# A minibinder against a carboxymuconolactone decarboxylase family protein

The starting design was a 63-residue helical minibinder that laid its second and third helices against a carboxymuconolactone decarboxylase family protein from Actinomycetota. Every structure and binding outcome described here was computed, not measured.

Target sequence: MPTPTVPDEPWIATVAPADATGLLAEAYQRQIDAIGEVTALTQSGSLYPELVDQRLRLYAVVDATPTRIPDHVRRVLALLTSVINGCLFCTVGHTERLVAAGLEDLADAVRRDPDGFRTGTESEDALYDYARVLVRTPGQVRREHVDRLRAAGWEDGDVLDANNLVAYYGYINRVASGLGLQREA

Starting binder: MEAKEIFEELLEEFKEYGDIEYYYEAHNILRIHKKEFSKEEYEKYEIELNKEYLKQLKKKEEQ

Residues numbered up to 63 below are the binder's, and higher numbers are the target's. Helix 2 lay across Pro70, His72 and Trp154, while helix 3 ran past Ala101 and Leu103 to the loop from Thr119 to Thr121. Each trial was built on, and compared with, the best design so far, called the parent.

## Around Pro70 and His72

Trial 1 put aspartate in place of His27, a helix 2 residue that rested on Pro70. Predicted binding was much stronger, and this design became the parent. Asp27 kept the proline contact and added a hydrogen bond to the backbone of Asp71. That residue begins a target helix, where exposed backbone NH groups welcome a carboxylate, which probably explains the gain despite the acidic neighbour.

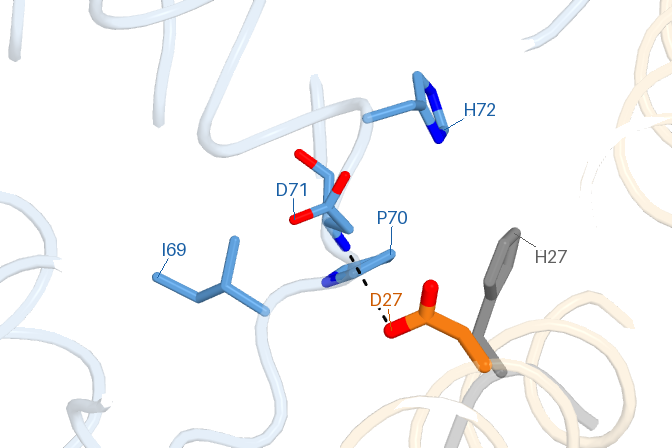
Aspartate (orange) in place of His27 (gray), with target residues Ile69 to His72 in blue. Dashes in these pictures mark polar contacts in a single prediction; the text follows the consensus of the predictions, so the two can differ.

Trial 2 combined lysine in place of Arg31, serine in place of Asn50 and tryptophan in place of Tyr53. Arg31, on helix 2, had hydrogen-bonded to the Thr67 backbone. On helix 3, Asn50 had bonded to the Ala101 backbone and touched Leu103, while Tyr53 had lain against His72 and Glu124, bonding to the latter. The variant was predicted to bind far more weakly. It had no reliable placement, so no single swap could be blamed.

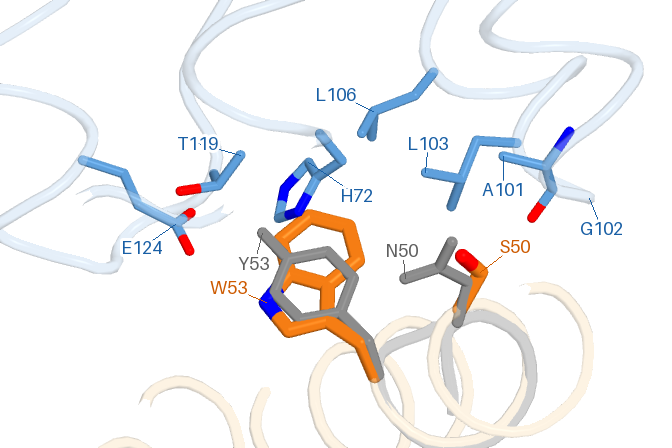
Tryptophan at 53 and serine at 50, overlaid on the parent's pose near His72, Ala101, Leu103 and Glu124.

Trial 3 placed glutamine on helix 2 instead of Asn28, which only grazed Thr67. Predicted binding was essentially unchanged, and the parent stayed. The longer side chain reached Arg68, but that contact apparently added little.

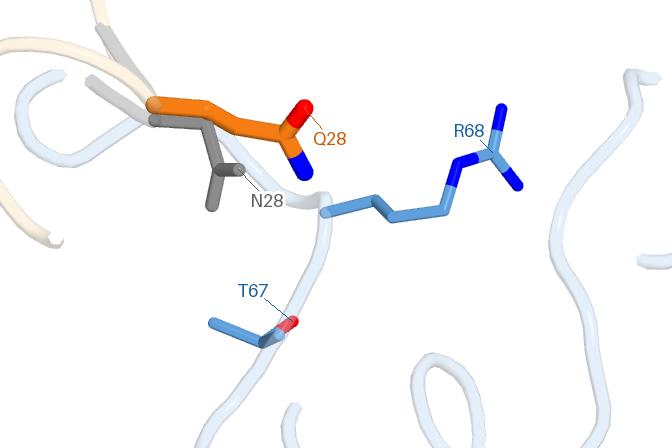
Glutamine in place of Asn28, beside Thr67 and Arg68.

In trial 4, phenylalanine stood in place of Tyr23, which lay on Pro70 and His72 and hydrogen-bonded to the histidine. Weaker binding was predicted, and the swap was dropped. The ring kept its packing without the bond. Elsewhere, Glu21 lost a salt bridge to Arg68 and Tyr24 left Trp154, while new polar links formed to Glu124, Arg75 and His72. These mixed changes gave no clear cause.

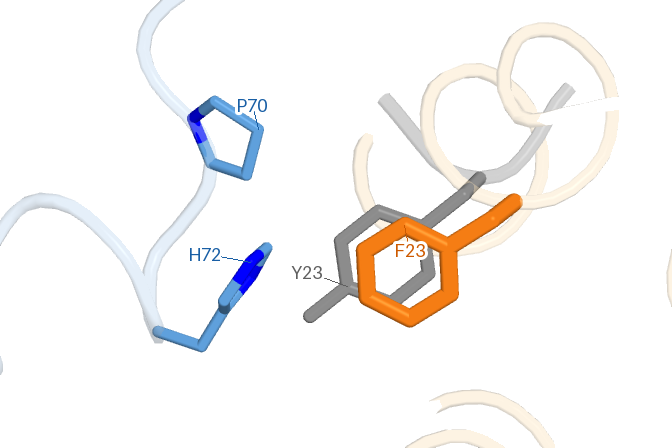
Phenylalanine in place of Tyr23, with Pro70 and His72.

## Across both helices

Trial 5 brought together glutamine in place of Asn28, phenylalanine in place of Ile32 and valine in place of Ile47. Asn28 had brushed Thr67, Ile32 had no lasting contact, and Ile47, on helix 3, had rested on Ala101. The prediction hardly moved, so none was kept. Gln28 met Arg68, Phe32 reached Pro66, and the smaller Val47 still covered Ala101. Extra packing at this edge seemed to count for little.

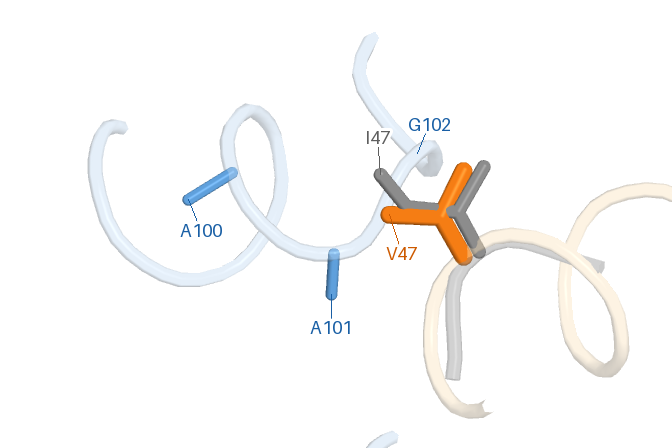
Valine in place of Ile47, facing Ala100, Ala101 and Gly102.

Trial 6 used asparagine in place of Asp27, glutamine in place of Asn50 and tryptophan in place of Tyr53. The old residues had bonded to the Asp71 backbone, the Ala101 backbone and Glu124, respectively. Predicted binding was much weaker, with no trustworthy pose. Losing the charge at 27, lengthening 50 or enlarging 53 could each have contributed.

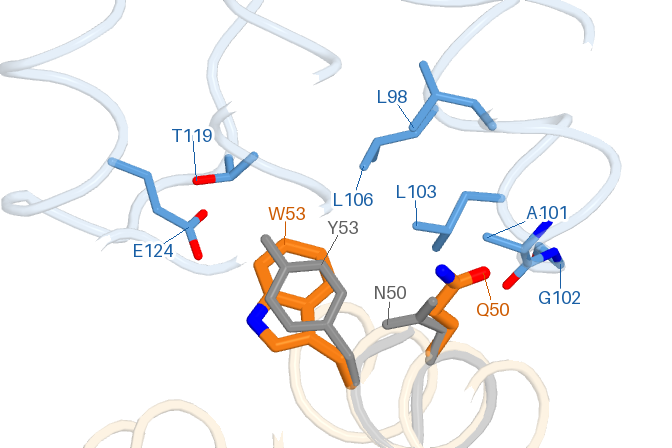
Tryptophan at 53 and glutamine at 50, laid onto the parent's pose near Ala101, Leu103 and Glu124.

Trial 7 had phenylalanine in place of Tyr24, glycine in place of Asp27 and lysine in place of Glu46. Tyr24 had packed against Pro70 and Trp154 and bonded to Ser123. Asp27 had held the Asp71 backbone, and Glu46 had touched Ala101 close to the like charge of Asp71. This design was predicted to bind far more weakly and found no dependable pose. Glycine lacks the carboxylate and tends to loosen helices, making it a plausible but unproven cause.

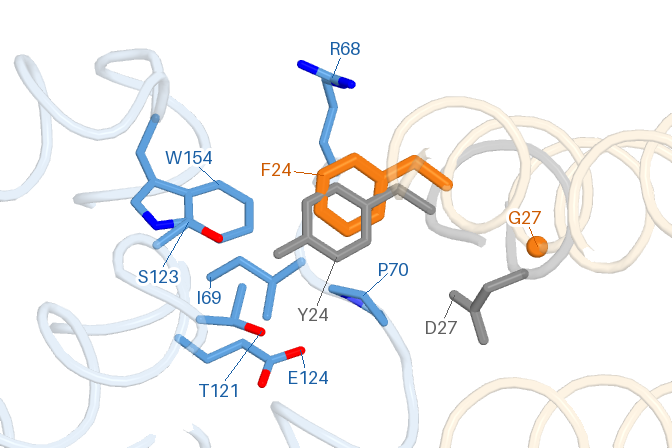
Phenylalanine at 24 and glycine at 27, near Pro70, Ser123 and Trp154.

Trial 8 tested valine in place of Tyr53, the ring against His72 and Glu124. Predicted binding fell sharply, and no convincing complex emerged. Valine can neither span that surface nor bond to Glu124. Since both tryptophan variants had also fared badly, the site probably suited tyrosine's particular shape and hydroxyl.

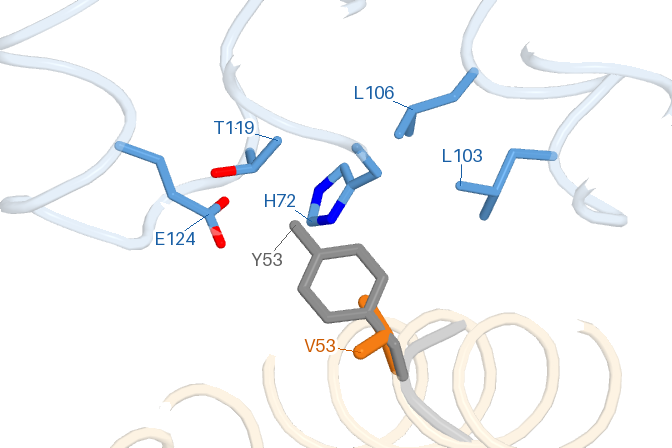
Valine in place of Tyr53, overlaid on the parent's pose near His72, Leu103 and Glu124.

## The loop from Thr67 to Pro70

Trial 9 introduced asparagine in place of Tyr24, glutamate in place of Asn28 and histidine in place of Arg31. Tyr24 had contacted Pro70, Trp154 and Ser123, Asn28 had skimmed Thr67, and Arg31 had bonded to its backbone. Predicted binding was weaker. Asn24 scarcely reached Pro70, the other two made no steady contact, and Glu21 lost its bridge to Arg68. A new bond from Tyr53 to His72 apparently could not offset helix 2's looser grip.

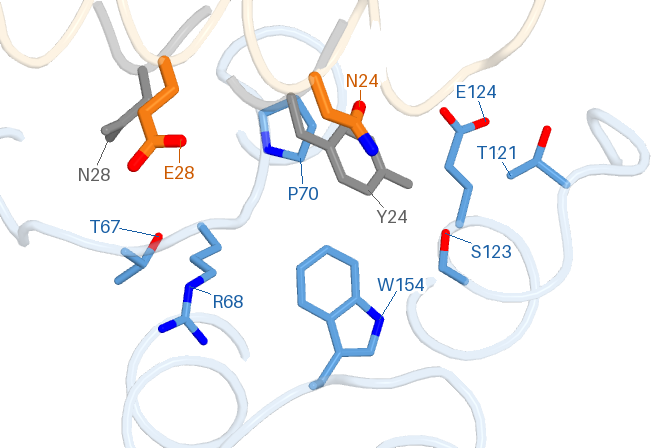
Asparagine at 24 and glutamate at 28, with Thr67, Arg68, Pro70 and Trp154.

Trial 10 put glutamate in place of Asp27, which touched Pro70 and bonded to the Asp71 backbone. The variant was predicted to bind about as tightly as the parent, which was retained. Glu27 preserved both contacts, although the bridge from Glu21 to Arg68 disappeared. The carboxylate seemed to matter more than the chain's length.

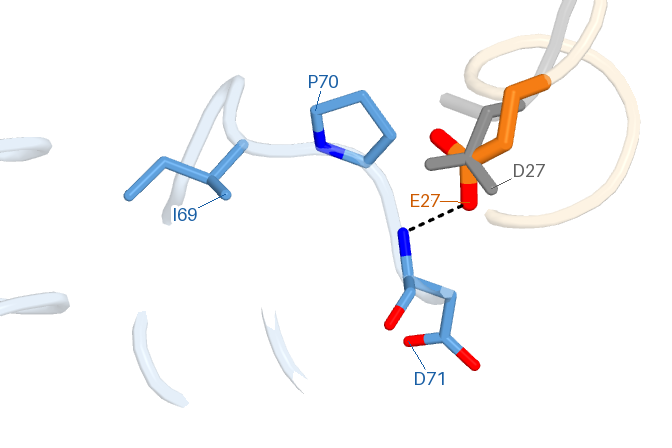
Glutamate in place of Asp27, beside Ile69, Pro70 and Asp71.

Trial 11 joined phenylalanine in place of Tyr24, lysine in place of Arg31 and valine in place of Leu54. Tyr24 had met Pro70, Trp154 and Ser123, Arg31 the Thr67 backbone, and Leu54 the side chain of Leu103. Predicted binding held level, and the parent stood. Phe24 kept the ring packing without the Ser123 bond, and Lys31 bonded to the Thr67 and Ile69 backbones. Val54 nearly lost Leu103, and Asp27 sat near Asp71's charge. The ring at 24 looked more important than its hydroxyl, though gains and losses may have cancelled.

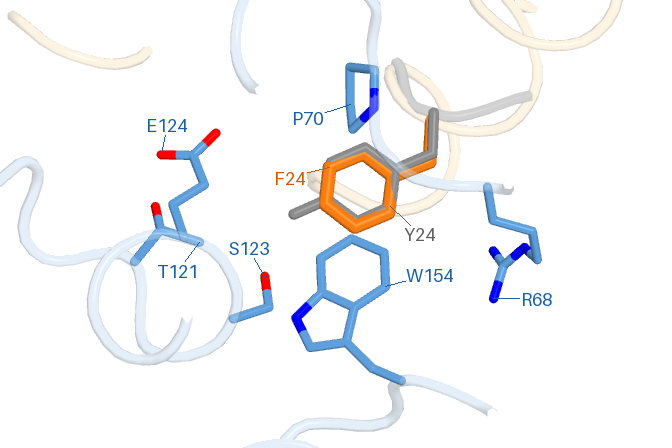
Phenylalanine in place of Tyr24, near Pro70, Ser123 and Trp154.

## Ala101, Leu103 and the surrounding surface

Trial 12 set phenylalanine in place of Asn50, which bonded to the Ala101 backbone and touched Leu103. Far weaker binding was predicted, without a settled pose. The ring cannot make that hydrogen bond and was probably too bulky as well.

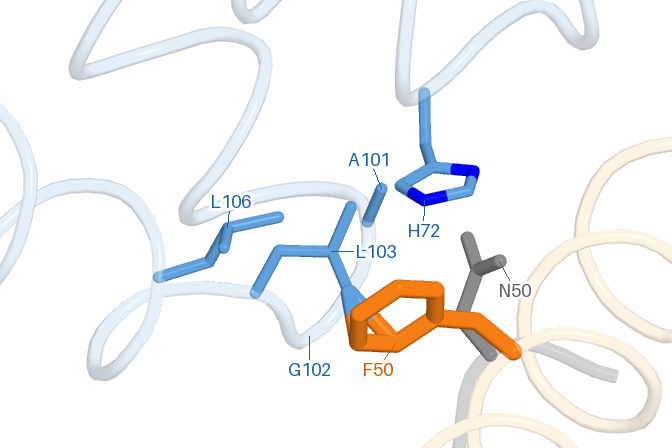
Phenylalanine in place of Asn50, among His72, Ala101 and Leu103.

Trial 13 combined asparagine in place of Tyr23, glutamine in place of Asn28 and valine in place of Ile47. Tyr23 had lain on Pro70 and bonded to His72, Asn28 had grazed Thr67, and Ile47 had covered Ala101. The design was predicted to bind more tightly and became the parent with all three swaps. Asn23 made only glancing contact, Gln28 packed against Arg68, Val47 stayed on Ala101, and Tyr24 gained a bond to Glu124. The swaps at 28 and 47 had appeared in neutral trials, so a smaller residue at 23 may have let helix 2 settle, but it was never tested alone. Tyr23's hydrogen bond was evidently dispensable here.

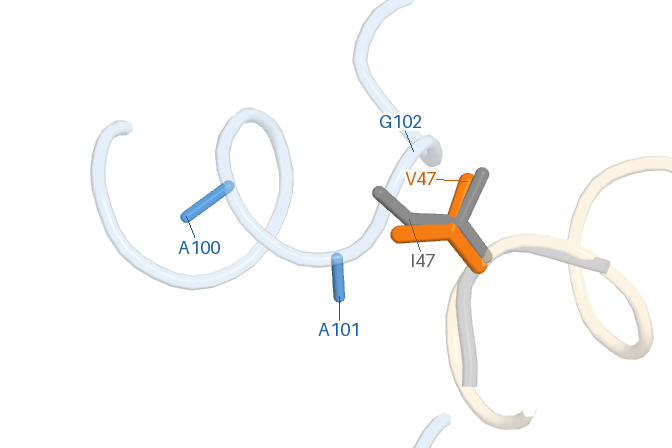
Valine in place of Ile47, against Ala100, Ala101 and Gly102.

Trial 14 took valine in place of Gln28, glutamate in place of Lys51 and alanine in place of Leu54. Their predecessors had rested on Arg68, brushed Gly102 and packed against Leu103, respectively. Predicted binding was much weaker, and the placement was uncertain. Lost packing or extra negative charge near an acidic target surface might have been responsible.

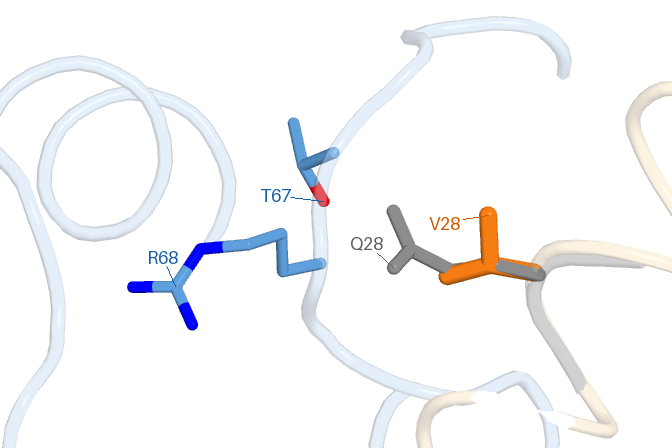
Valine in place of Gln28, laid onto the parent's pose beside Thr67 and Arg68.

Trial 15 had proline in place of Asn23, aspartate in place of Glu46 and aspartate in place of Lys51. Asn23 and Lys51 had only skimmed the target, whereas Glu46 touched Ala101 and, though close to Asp71, formed a salt bridge with Arg75. The variant was predicted to bind far more weakly, with no credible pose. Proline could have distorted helix 2 and the shorter acid could have missed Arg75, but the effects were not separated.

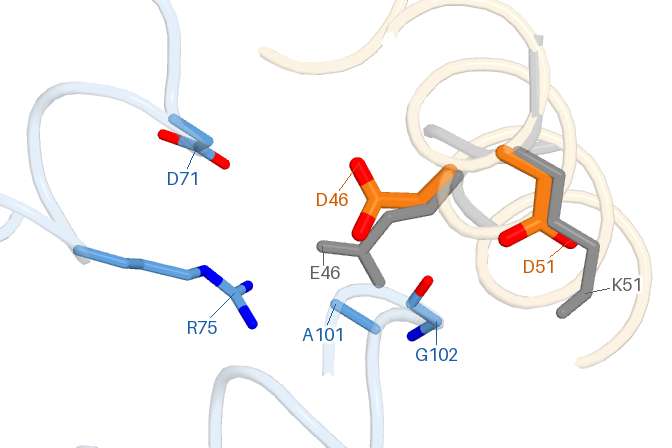
Aspartates at 46 and 51, overlaid on the parent's pose near Asp71, Arg75, Ala101 and Gly102.

Trial 16 placed phenylalanine instead of Leu54, the partner of Leu103. Predicted binding was much weaker. The ring lay against Asp105 instead, trading a hydrophobic neighbour for a charged one. Since valine had been tolerated in a combination, excess bulk was a likelier problem than lost contact alone.

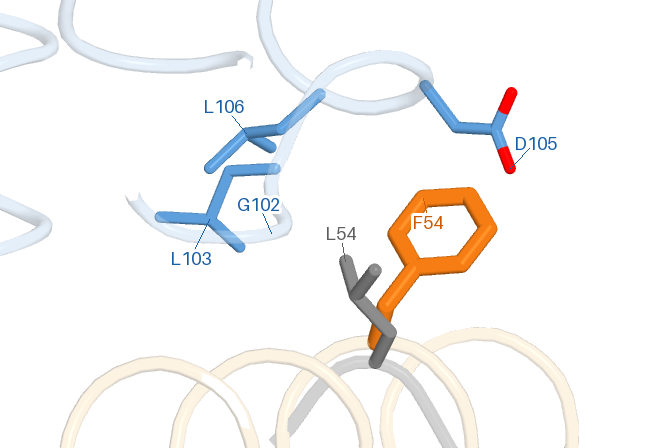
Phenylalanine in place of Leu54, with Leu103, Asp105 and Leu106.

Trial 17 put lysine in place of Asn50, the amide on the Ala101 backbone beside Leu103. Predicted binding dropped steeply, leaving no reliable pose. Lysine can donate hydrogen bonds but was probably too long and charged for this spot. Every variant that replaced Asn50 had fared badly, suggesting a close fit for the short amide.

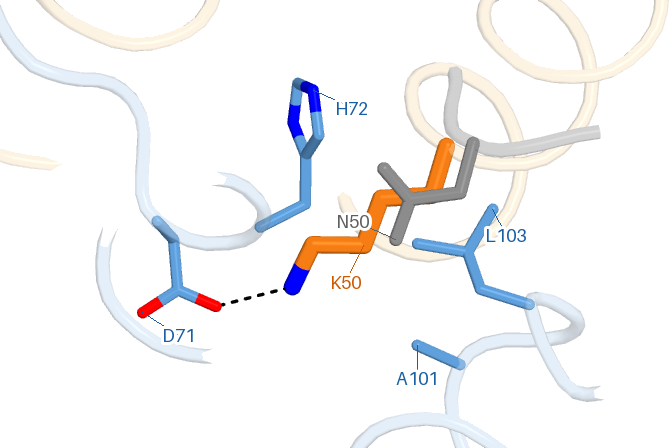
Lysine in place of Asn50, near Asp71, His72, Ala101 and Leu103.

## The interface as a whole

The best design came from trial 13 and carried Asn23, Asp27, Gln28 and Val47. It was predicted to bind far more tightly than the start, with a confidently modelled interface.

Final binder: MEAKEIFEELLEEFKEYGDIEYNYEADQILRIHKKEFSKEEYEKYEVELNKEYLKQLKKKEEQ

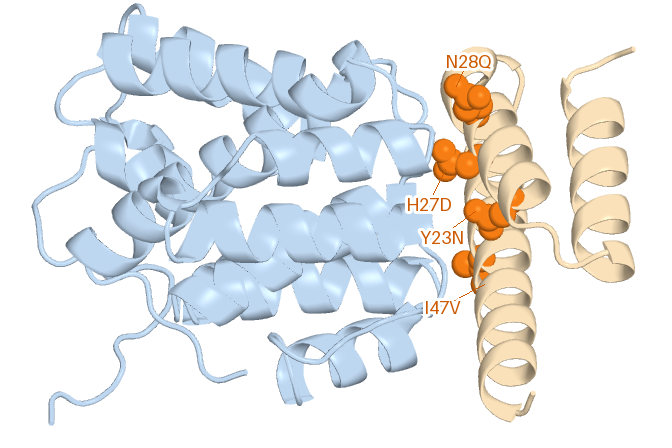
The final complex, with the target pale blue, the binder pale orange and the changed side chains as orange spheres.

On helix 2, the predictions favor a carboxylate at 27 for the Asp71 backbone and, on less direct evidence, an aromatic ring at 24 against Pro70 and Trp154 and a long hydrogen-bond donor at 31 for the Thr67 loop. Position 23 can be small and polar, and 28 and 47 allow modest changes.

On helix 3, they favor asparagine at 50 for the Ala101 backbone, tyrosine at 53 for His72 and Glu124, and a medium-sized aliphatic residue at 54 for Leu103. Glu46 pairs with Arg75, while Ile20, Leu57 and Lys60 contact the Thr119 to Thr121 loop but were never varied. The predictions argue against bulky or long side chains at 50, a small one at 53, phenylalanine at 23 or 54 and, more tentatively, glycine or proline within helix 2.